# Editing a nanobody against a stress-response A/B barrel protein

The target is a stress-response A/B barrel domain-containing protein from leotiomyceta.

Target sequence: MGGKILRVTMFKIPGKENQLKLAENYKKLSTEALKDGKPYILSLQAGPTIEDSRSNGFTFVAKTEFASLEDMKYYDDEDQVHLSLKKTALQMNIQEIVILYAEPLVTL

Starting nanobody, numbered sequentially rather than by an antibody scheme: EVQLVESGGGLVQAGGSLRLSCAASGFIFELFEMGWYRQAPGKQRVVVASINMFGRTKYPDSVKGRFTISRDNAKNTVYLQMNSLKPEDTAVYYCAKIFGGNEEYHHWGQGTQVTVSS

This is the structural model for those sequences.
Amino acid sequence: MGGKILRVTMFKIPGKENQLKLAENYKKLSTEALKDGKPYILSLQAGPTIEDSRSNGFTFVAKTEFASLEDMKYYDDEDQVHLSLKKTALQMNIQEIVILYAEPLVTL
Amino acid sequence: EVQLVESGGGLVQAGGSLRLSCAASGFIFELFEMGWYRQAPGKQRVVVASINMFGRTKYPDSVKGRFTISRDNAKNTVYLQMNSLKPEDTAVYYCAKIFGGNEEYHHWGQGTQVTVSS
Repeated sequence: MGGKILRVTMFKIPGKENQLKLAENYKKLSTEALKDGKPYILSLQAGPTIEDSRSNGFTFVAKTEFASLEDMKYYDDEDQVHLSLKKTALQMNIQEIVILYAEPLVTL
Repeated sequence: EVQLVESGGGLVQAGGSLRLSCAASGFIFELFEMGWYRQAPGKQRVVVASINMFGRTKYPDSVKGRFTISRDNAKNTVYLQMNSLKPEDTAVYYCAKIFGGNEEYHHWGQGTQVTVSS
């Protein structure tokens, strides 16, 4: 796959305190994540969801963008800041996680 | 380097049981979805069980109720308990570190043969 990758990660995390802690970990990720000494995450937005019954109980969302699937694979497998975020998140009573990623066909 | 080493295969009579083990190294095991796949002669490799980082499992109908995947994060090991084995279960069984639905990015063990005699 050669195009940009949009990734959306959704979490079922009860408790506002844990959701805010997760947001702080995403903030650290946004400033510290590097590949070959350079930033590689093209954009990152994350936060608690706004309540809506159509969200099926998901309480936190993160949106990340990468230049390639290979960069997203690095993010998942090798980025130590992201791996640390994952370890921290596992202690937050996560009831479910959904990860979706795609090459965008429509961009403004 | 990701390494996955399967063990526990062998010859078993129909109706019997086997437990496969997969020792994993080279990655932070508890953070990844793991699975078991099998490949019968002349067939495509297909998933028979998966387990995510929260312990939730999925099975195709062909093995549901007979196979159970489990993981031990302290030992970096994933298991497949196979009960009520049928000759149709004969295959090479592969442990996998799963990267979503894209098998190109999975990591695979070398496989262990399971042969179920009638």

All structures and binding changes here are computed predictions, unconfirmed by measurement.

## Mutant 1

Would changing phenylalanine 54 to glycine give a better binder?

Result: No, a worse one is predicted. In CDR2, Phe54 rests against the target's Leu90, Ile94 and Ile97. Glycine probably leaves that hydrophobic patch uncovered, and the mutant has no reliable pose.

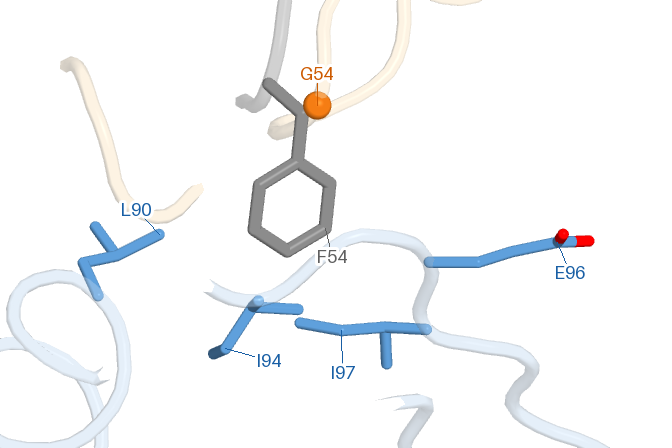
Phenylalanine 54 (gray) to glycine (orange), with target Leu90, Ile94 and Ile97 (blue). Each close-up shows one of several predicted models, with close polar atoms joined by dashes; only those that persist from model to model count as bonds in the text.

## Mutant 2

What do phenylalanine 32 to tyrosine and tyrosine 105 to glycine do to binding?

Result: Reduced predicted binding. Phe32 touches target Asp77, while Tyr105 lies against target Leu69 and Lys73. Losing the latter ring may matter, but the pose is uncertain and neither edit is isolated.

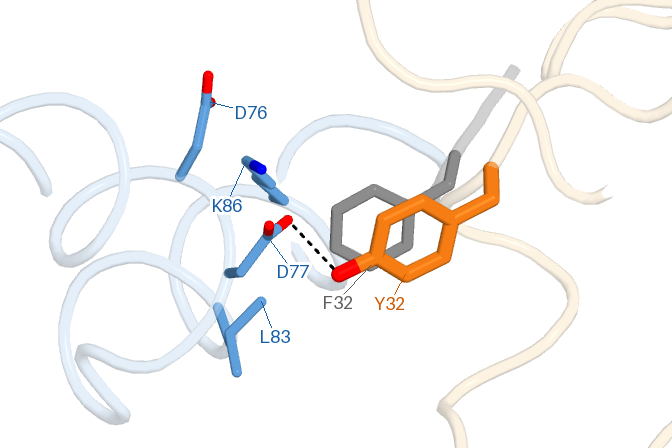
Phenylalanine 32 to tyrosine, near target Asp77 and Leu83.

## Mutant 3

With leucine 31 to lysine and tyrosine 105 to threonine, is binding better or worse?

Result: Far worse than the baseline, by prediction. Leu31 nestles among the target's helical Leu83, Lys86, Lys87 and Leu90, where another positive charge is plausibly unwelcome. Threonine also removes an aromatic ring. No dependable pose emerges.

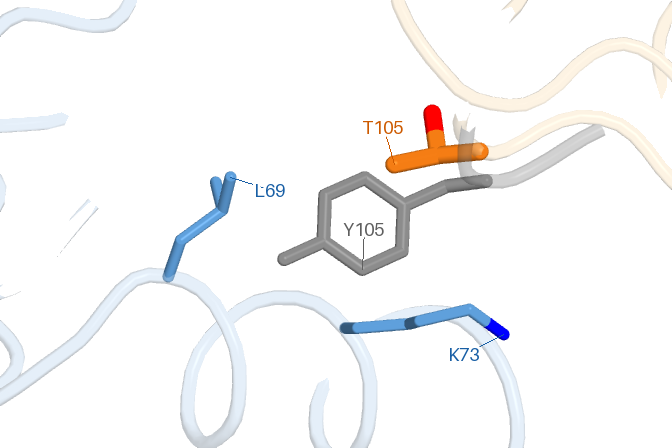
Tyrosine 105 to threonine, overlaid on the earlier pose beside target Leu69 and Lys73.

## Mutant 4

Which way, if any, do glutamate 30 to aspartate and phenylalanine 99 to aspartate move binding?

Result: Downward, in the prediction. Glu30 only grazes the target, whereas Phe99 contacts its Met72, Lys73 and Asp76. The new arrangement is unresolved, but a carboxylate near Asp76 could be repelled.

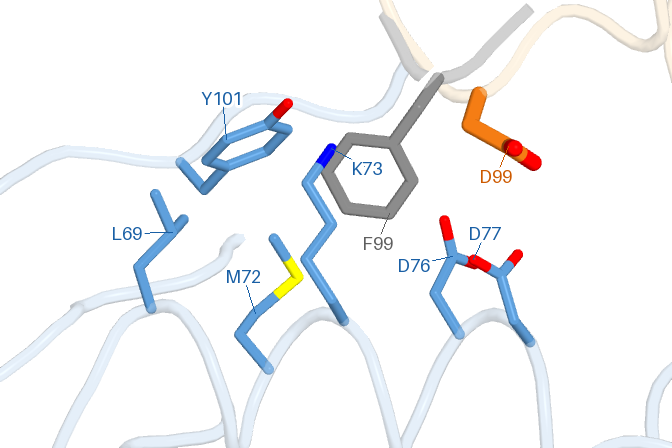
Phenylalanine 99 to aspartate, near target Met72, Lys73 and Asp76.

## Mutant 5

Would leucine 31 to arginine make a better binder?

Result: No, a far worse one is predicted. This edit alone leaves no convincing pose. Arginine probably disrupts leucine's hydrophobic fit while bringing positive charge toward target Lys86 and Lys87.

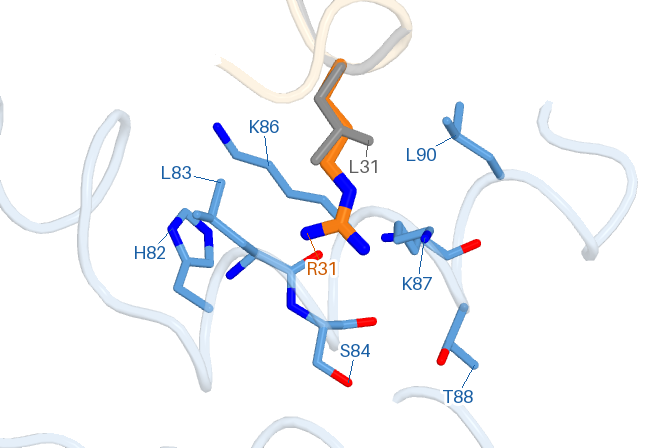
Leucine 31 to arginine, overlaid on the earlier pose beside target Leu83, Lys86, Lys87 and Leu90.

## Mutant 6

How does phenylalanine 54 to tryptophan affect binding?

Result: Enhanced predicted binding, making this the baseline. Tryptophan keeps the contacts with target Leu90, Ile94 and Ile97 and adds a hydrogen bond to the Met92 backbone, which may explain the gain. Elsewhere, Phe32 reaches target Leu83, and Arg56 bonds to the target's Ile94 backbone.

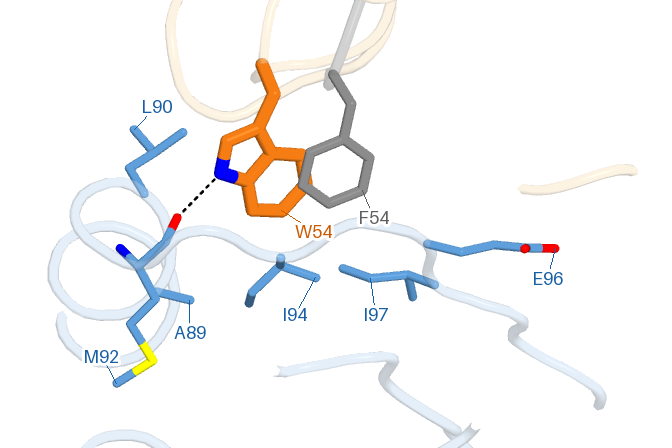
Phenylalanine 54 to tryptophan, with target Leu90, Met92, Ile94 and Ile97.

## Mutant 7

Is binding better or worse with arginine 56 to lysine and tyrosine 105 to valine?

Result: Worse, as modelled. Arg56 engages target Ile94 and Gln95, and Tyr105 covers target Leu69 and Lys73. Neither shorter replacement holds a lasting contact. New interactions, including a salt bridge from Glu104 to target Lys73, apparently cannot compensate.

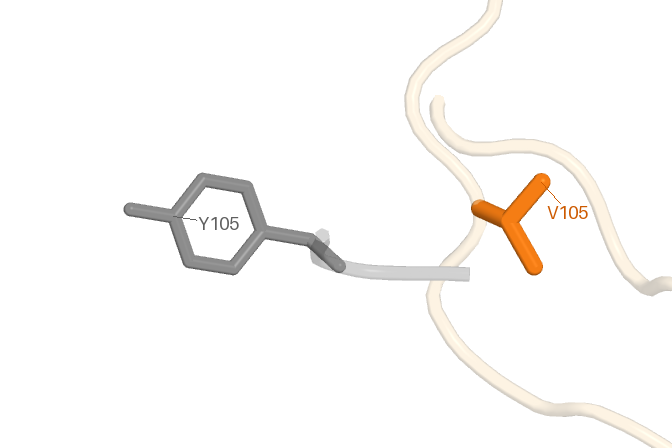
Tyrosine 105 to valine, with the old binder overlaid on the new pose.

## Mutant 8

In what direction, if any, do isoleucine 28 to glutamate and glutamate 103 to proline move binding?

Result: Upward, by prediction, and both edits carry forward. Ile28 merely brushes target Leu83, whereas Glu28 forms a salt bridge with target Lys87. The binder's Leu31 and Met53 also gain contacts. The charge pairing is a plausible cause, though Pro103, without steady contacts itself, could help by stiffening CDR3.

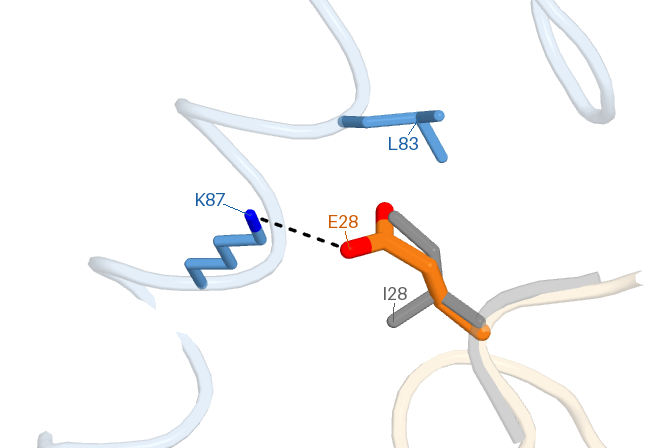
Isoleucine 28 to glutamate, with target Leu83 and Lys87.

## Mutant 9

Would leucine 31 to histidine, phenylalanine 99 to asparagine, glycine 100 to alanine and tyrosine 105 to phenylalanine improve the binder?

Result: No, predicted binding is far worse. Polar groups replace Leu31 and Phe99, two hydrophobic residues lying against helical parts of the target. That is a likely cost, but four edits and an uncertain pose prevent assigning blame.

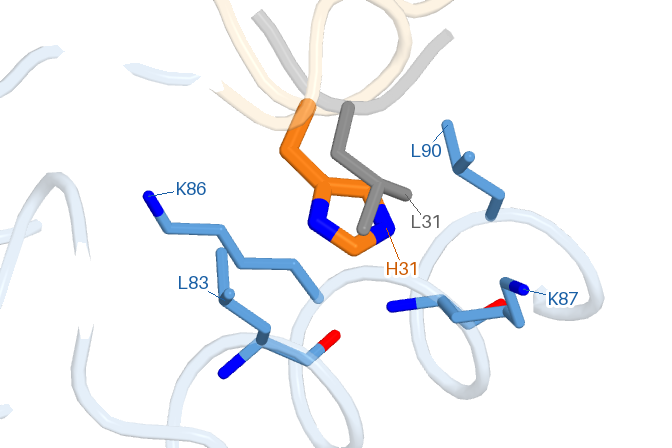
Leucine 31 to histidine, among target Leu83, Lys86, Lys87 and Leu90.

## Mutant 10

What does glycine 101 to threonine do to binding?

Result: Essentially unaltered predicted binding, so the baseline stays. The binder's Gly101 backbone hydrogen-bonds to the target's Tyr101, which threonine only skims. That bond appears dispensable.

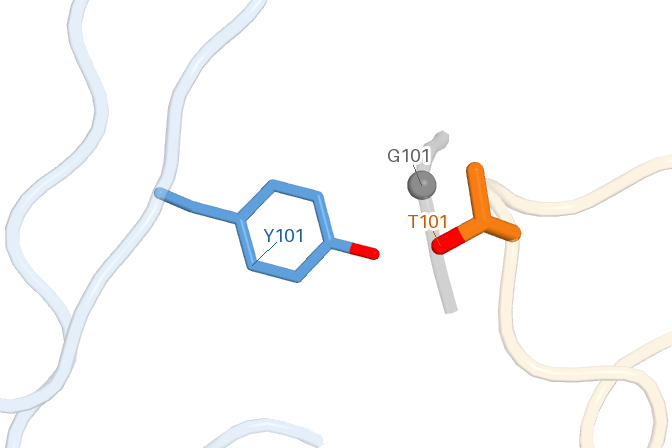
Glycine 101 to threonine, beside target Tyr101.

## Mutant 11

Is binding better or worse with phenylalanine 99 to histidine?

Result: Neither; it is predicted to be about the same, and Phe99 stays. Histidine loses target Met72 but still meets Lys73 and Asp76, suggesting that a more polar ring can serve here.

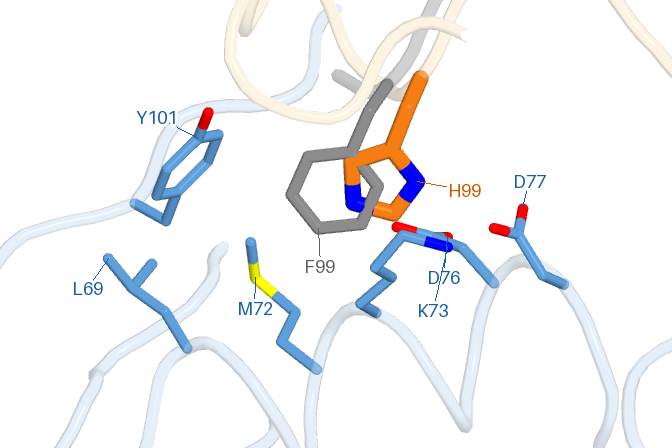
Phenylalanine 99 to histidine, near target Met72, Lys73 and Asp76.

## Mutant 12

Which way, if any, do tryptophan 54 to phenylalanine and asparagine 102 to aspartate shift binding?

Result: Upward, as computed, giving a new baseline. Phe54 keeps tryptophan's packing against target Ala89, Leu90, Ile94 and Ile97, and Phe99 gains target Leu69. Yet two hydrogen bonds disappear, from Trp54 to the target's Ala89 backbone and from Asn102 to target Tyr101. The contacts do not readily explain this gain.

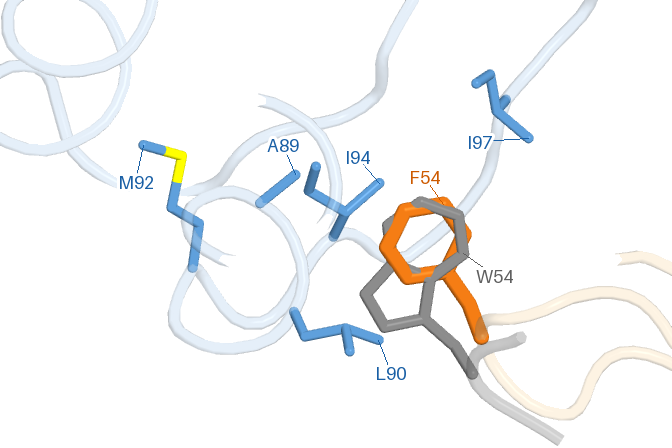
Tryptophan 54 to phenylalanine, with target Ala89, Leu90, Ile94 and Ile97.

## Mutant 13

Would phenylalanine 32 to histidine, arginine 56 to asparagine, lysine 58 to asparagine and glutamate 104 to alanine give a better binder?

Result: Yes, a better one is predicted, and all four join the baseline. His32 keeps target Asp77 but loses Leu83. Asn56 preserves a hydrogen bond to the target's Gln95 backbone and adds contact with Glu96. Positions 58 and 104 have no stable contacts before or after. Elsewhere, Tyr105 and His107 gain hydrogen bonds to target Glu70 and Lys73, respectively. These may help, but no single edit can take the credit.

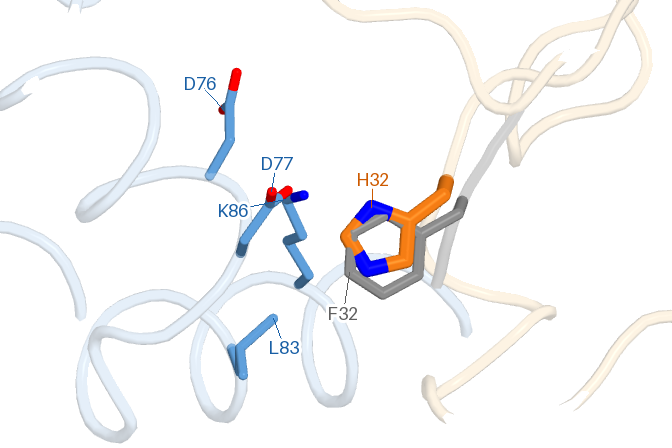
Phenylalanine 32 to histidine, near target Asp77 and Leu83.

## Mutant 14

How do asparagine 52 to leucine and asparagine 56 to isoleucine affect binding?

Result: Greatly reduced predicted binding. Position 52 hardly reaches target Ile97 either way. Ile56 still touches target Glu96, but its side chain cannot hydrogen-bond to the Gln95 backbone, a likely contributor to the drop.

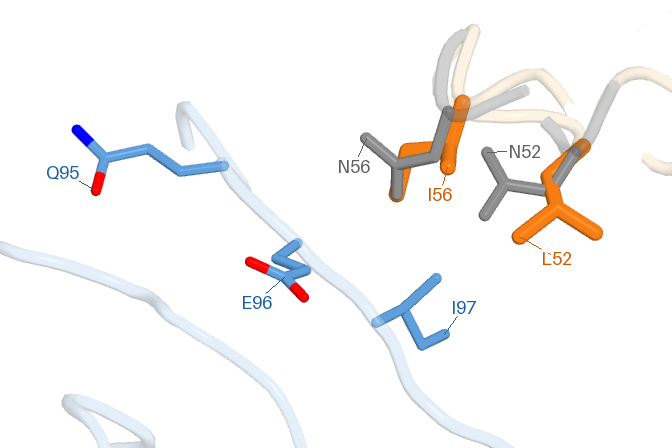
Asparagine 52 to leucine and asparagine 56 to isoleucine, along target Gln95, Glu96 and Ile97.

## Mutant 15

With leucine 31 to valine and lysine 97 to asparagine, is binding better or worse?

Result: Far worse, by prediction. The shorter valine retains target Lys86 and Lys87 but misses Leu83 and Leu90. Asn97 gives up the salt bridge to target Asp77, although it also removes a positive charge near target Lys73. Phe99 and Tyr105 lose contacts too, so the damage may be shared.

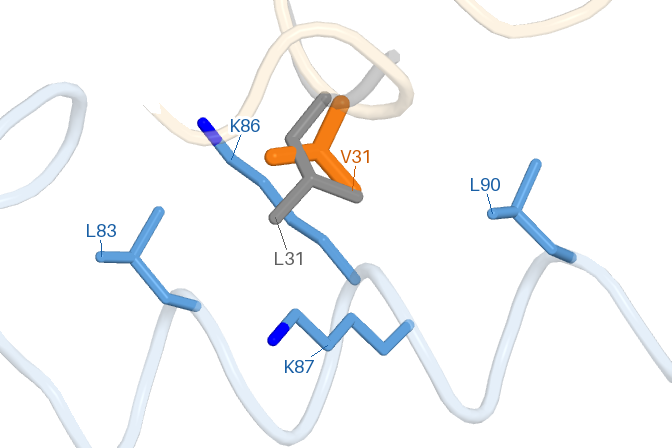
Leucine 31 to valine, among target Leu83, Lys86, Lys87 and Leu90.

## Mutant 16

In what direction, if any, do glycine 100 to arginine and aspartate 102 to threonine move binding?

Result: Downward, as modelled. Arg100 leans on target Tyr101, which glycine scarcely meets, and Thr102 touches target Leu69 as Asp102 does in this baseline. However, Glu30 loses target Leu90 and His107 loses its bond to target Lys73, perhaps outweighing the local gain.

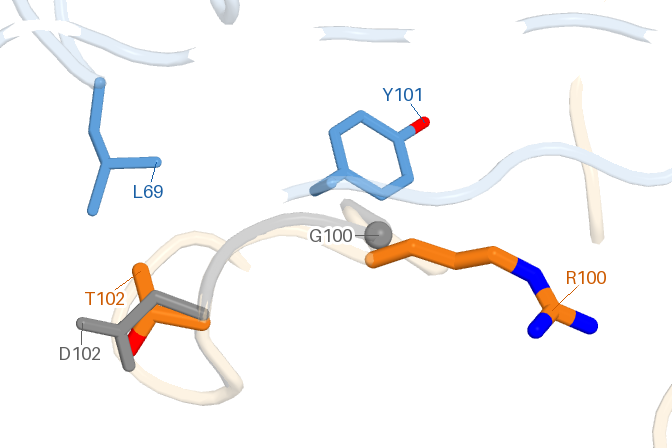
Glycine 100 to arginine and aspartate 102 to threonine, with target Leu69 and Tyr101.

## What this target wants

The best design is mutant 13, predicted to bind far better than the start. It carries Glu28, His32, Asn56, Asn58, Asp102, Pro103 and Ala104, with position 54 back to phenylalanine.

Final sequence: EVQLVESGGGLVQAGGSLRLSCAASGFEFELHEMGWYRQAPGKQRVVVASINMFGNTNYPDSVKGRFTISRDNAKNTVYLQMNSLKPEDTAVYYCAKIFGGDPAYHHWGQGTQVTVSS

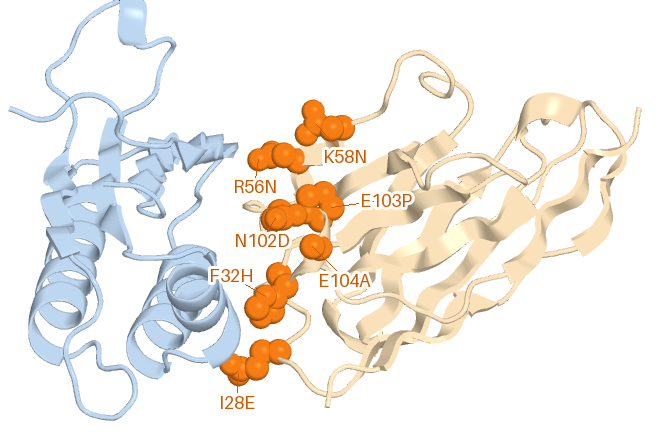
The final complex, with the target pale blue, the binder pale orange and side chains that differ from the start as orange spheres.

In CDR1, the predictions favor leucine at 31, spanning target Leu83 and Leu90, and glutamate at 28 to pair with target Lys87. In CDR2, they favor phenylalanine or tryptophan at 54 over the hydrophobic patch, and a side chain at 56, such as asparagine or arginine, that hydrogen-bonds to the target backbone around Gln95. In CDR3, they favor lysine at 97 opposite target Asp77, an aromatic ring at 99, and tyrosine at 105 against target Leu69, Glu70 and Lys73.

The clearest things to avoid are positive charge at binder position 31 and stripping the ring from 54. Shortening 31, losing the hydrogen bond at 56 or the salt bridge at 97, and putting small residues at 99 or 105 also look unfavorable, though that evidence comes only from combined edits.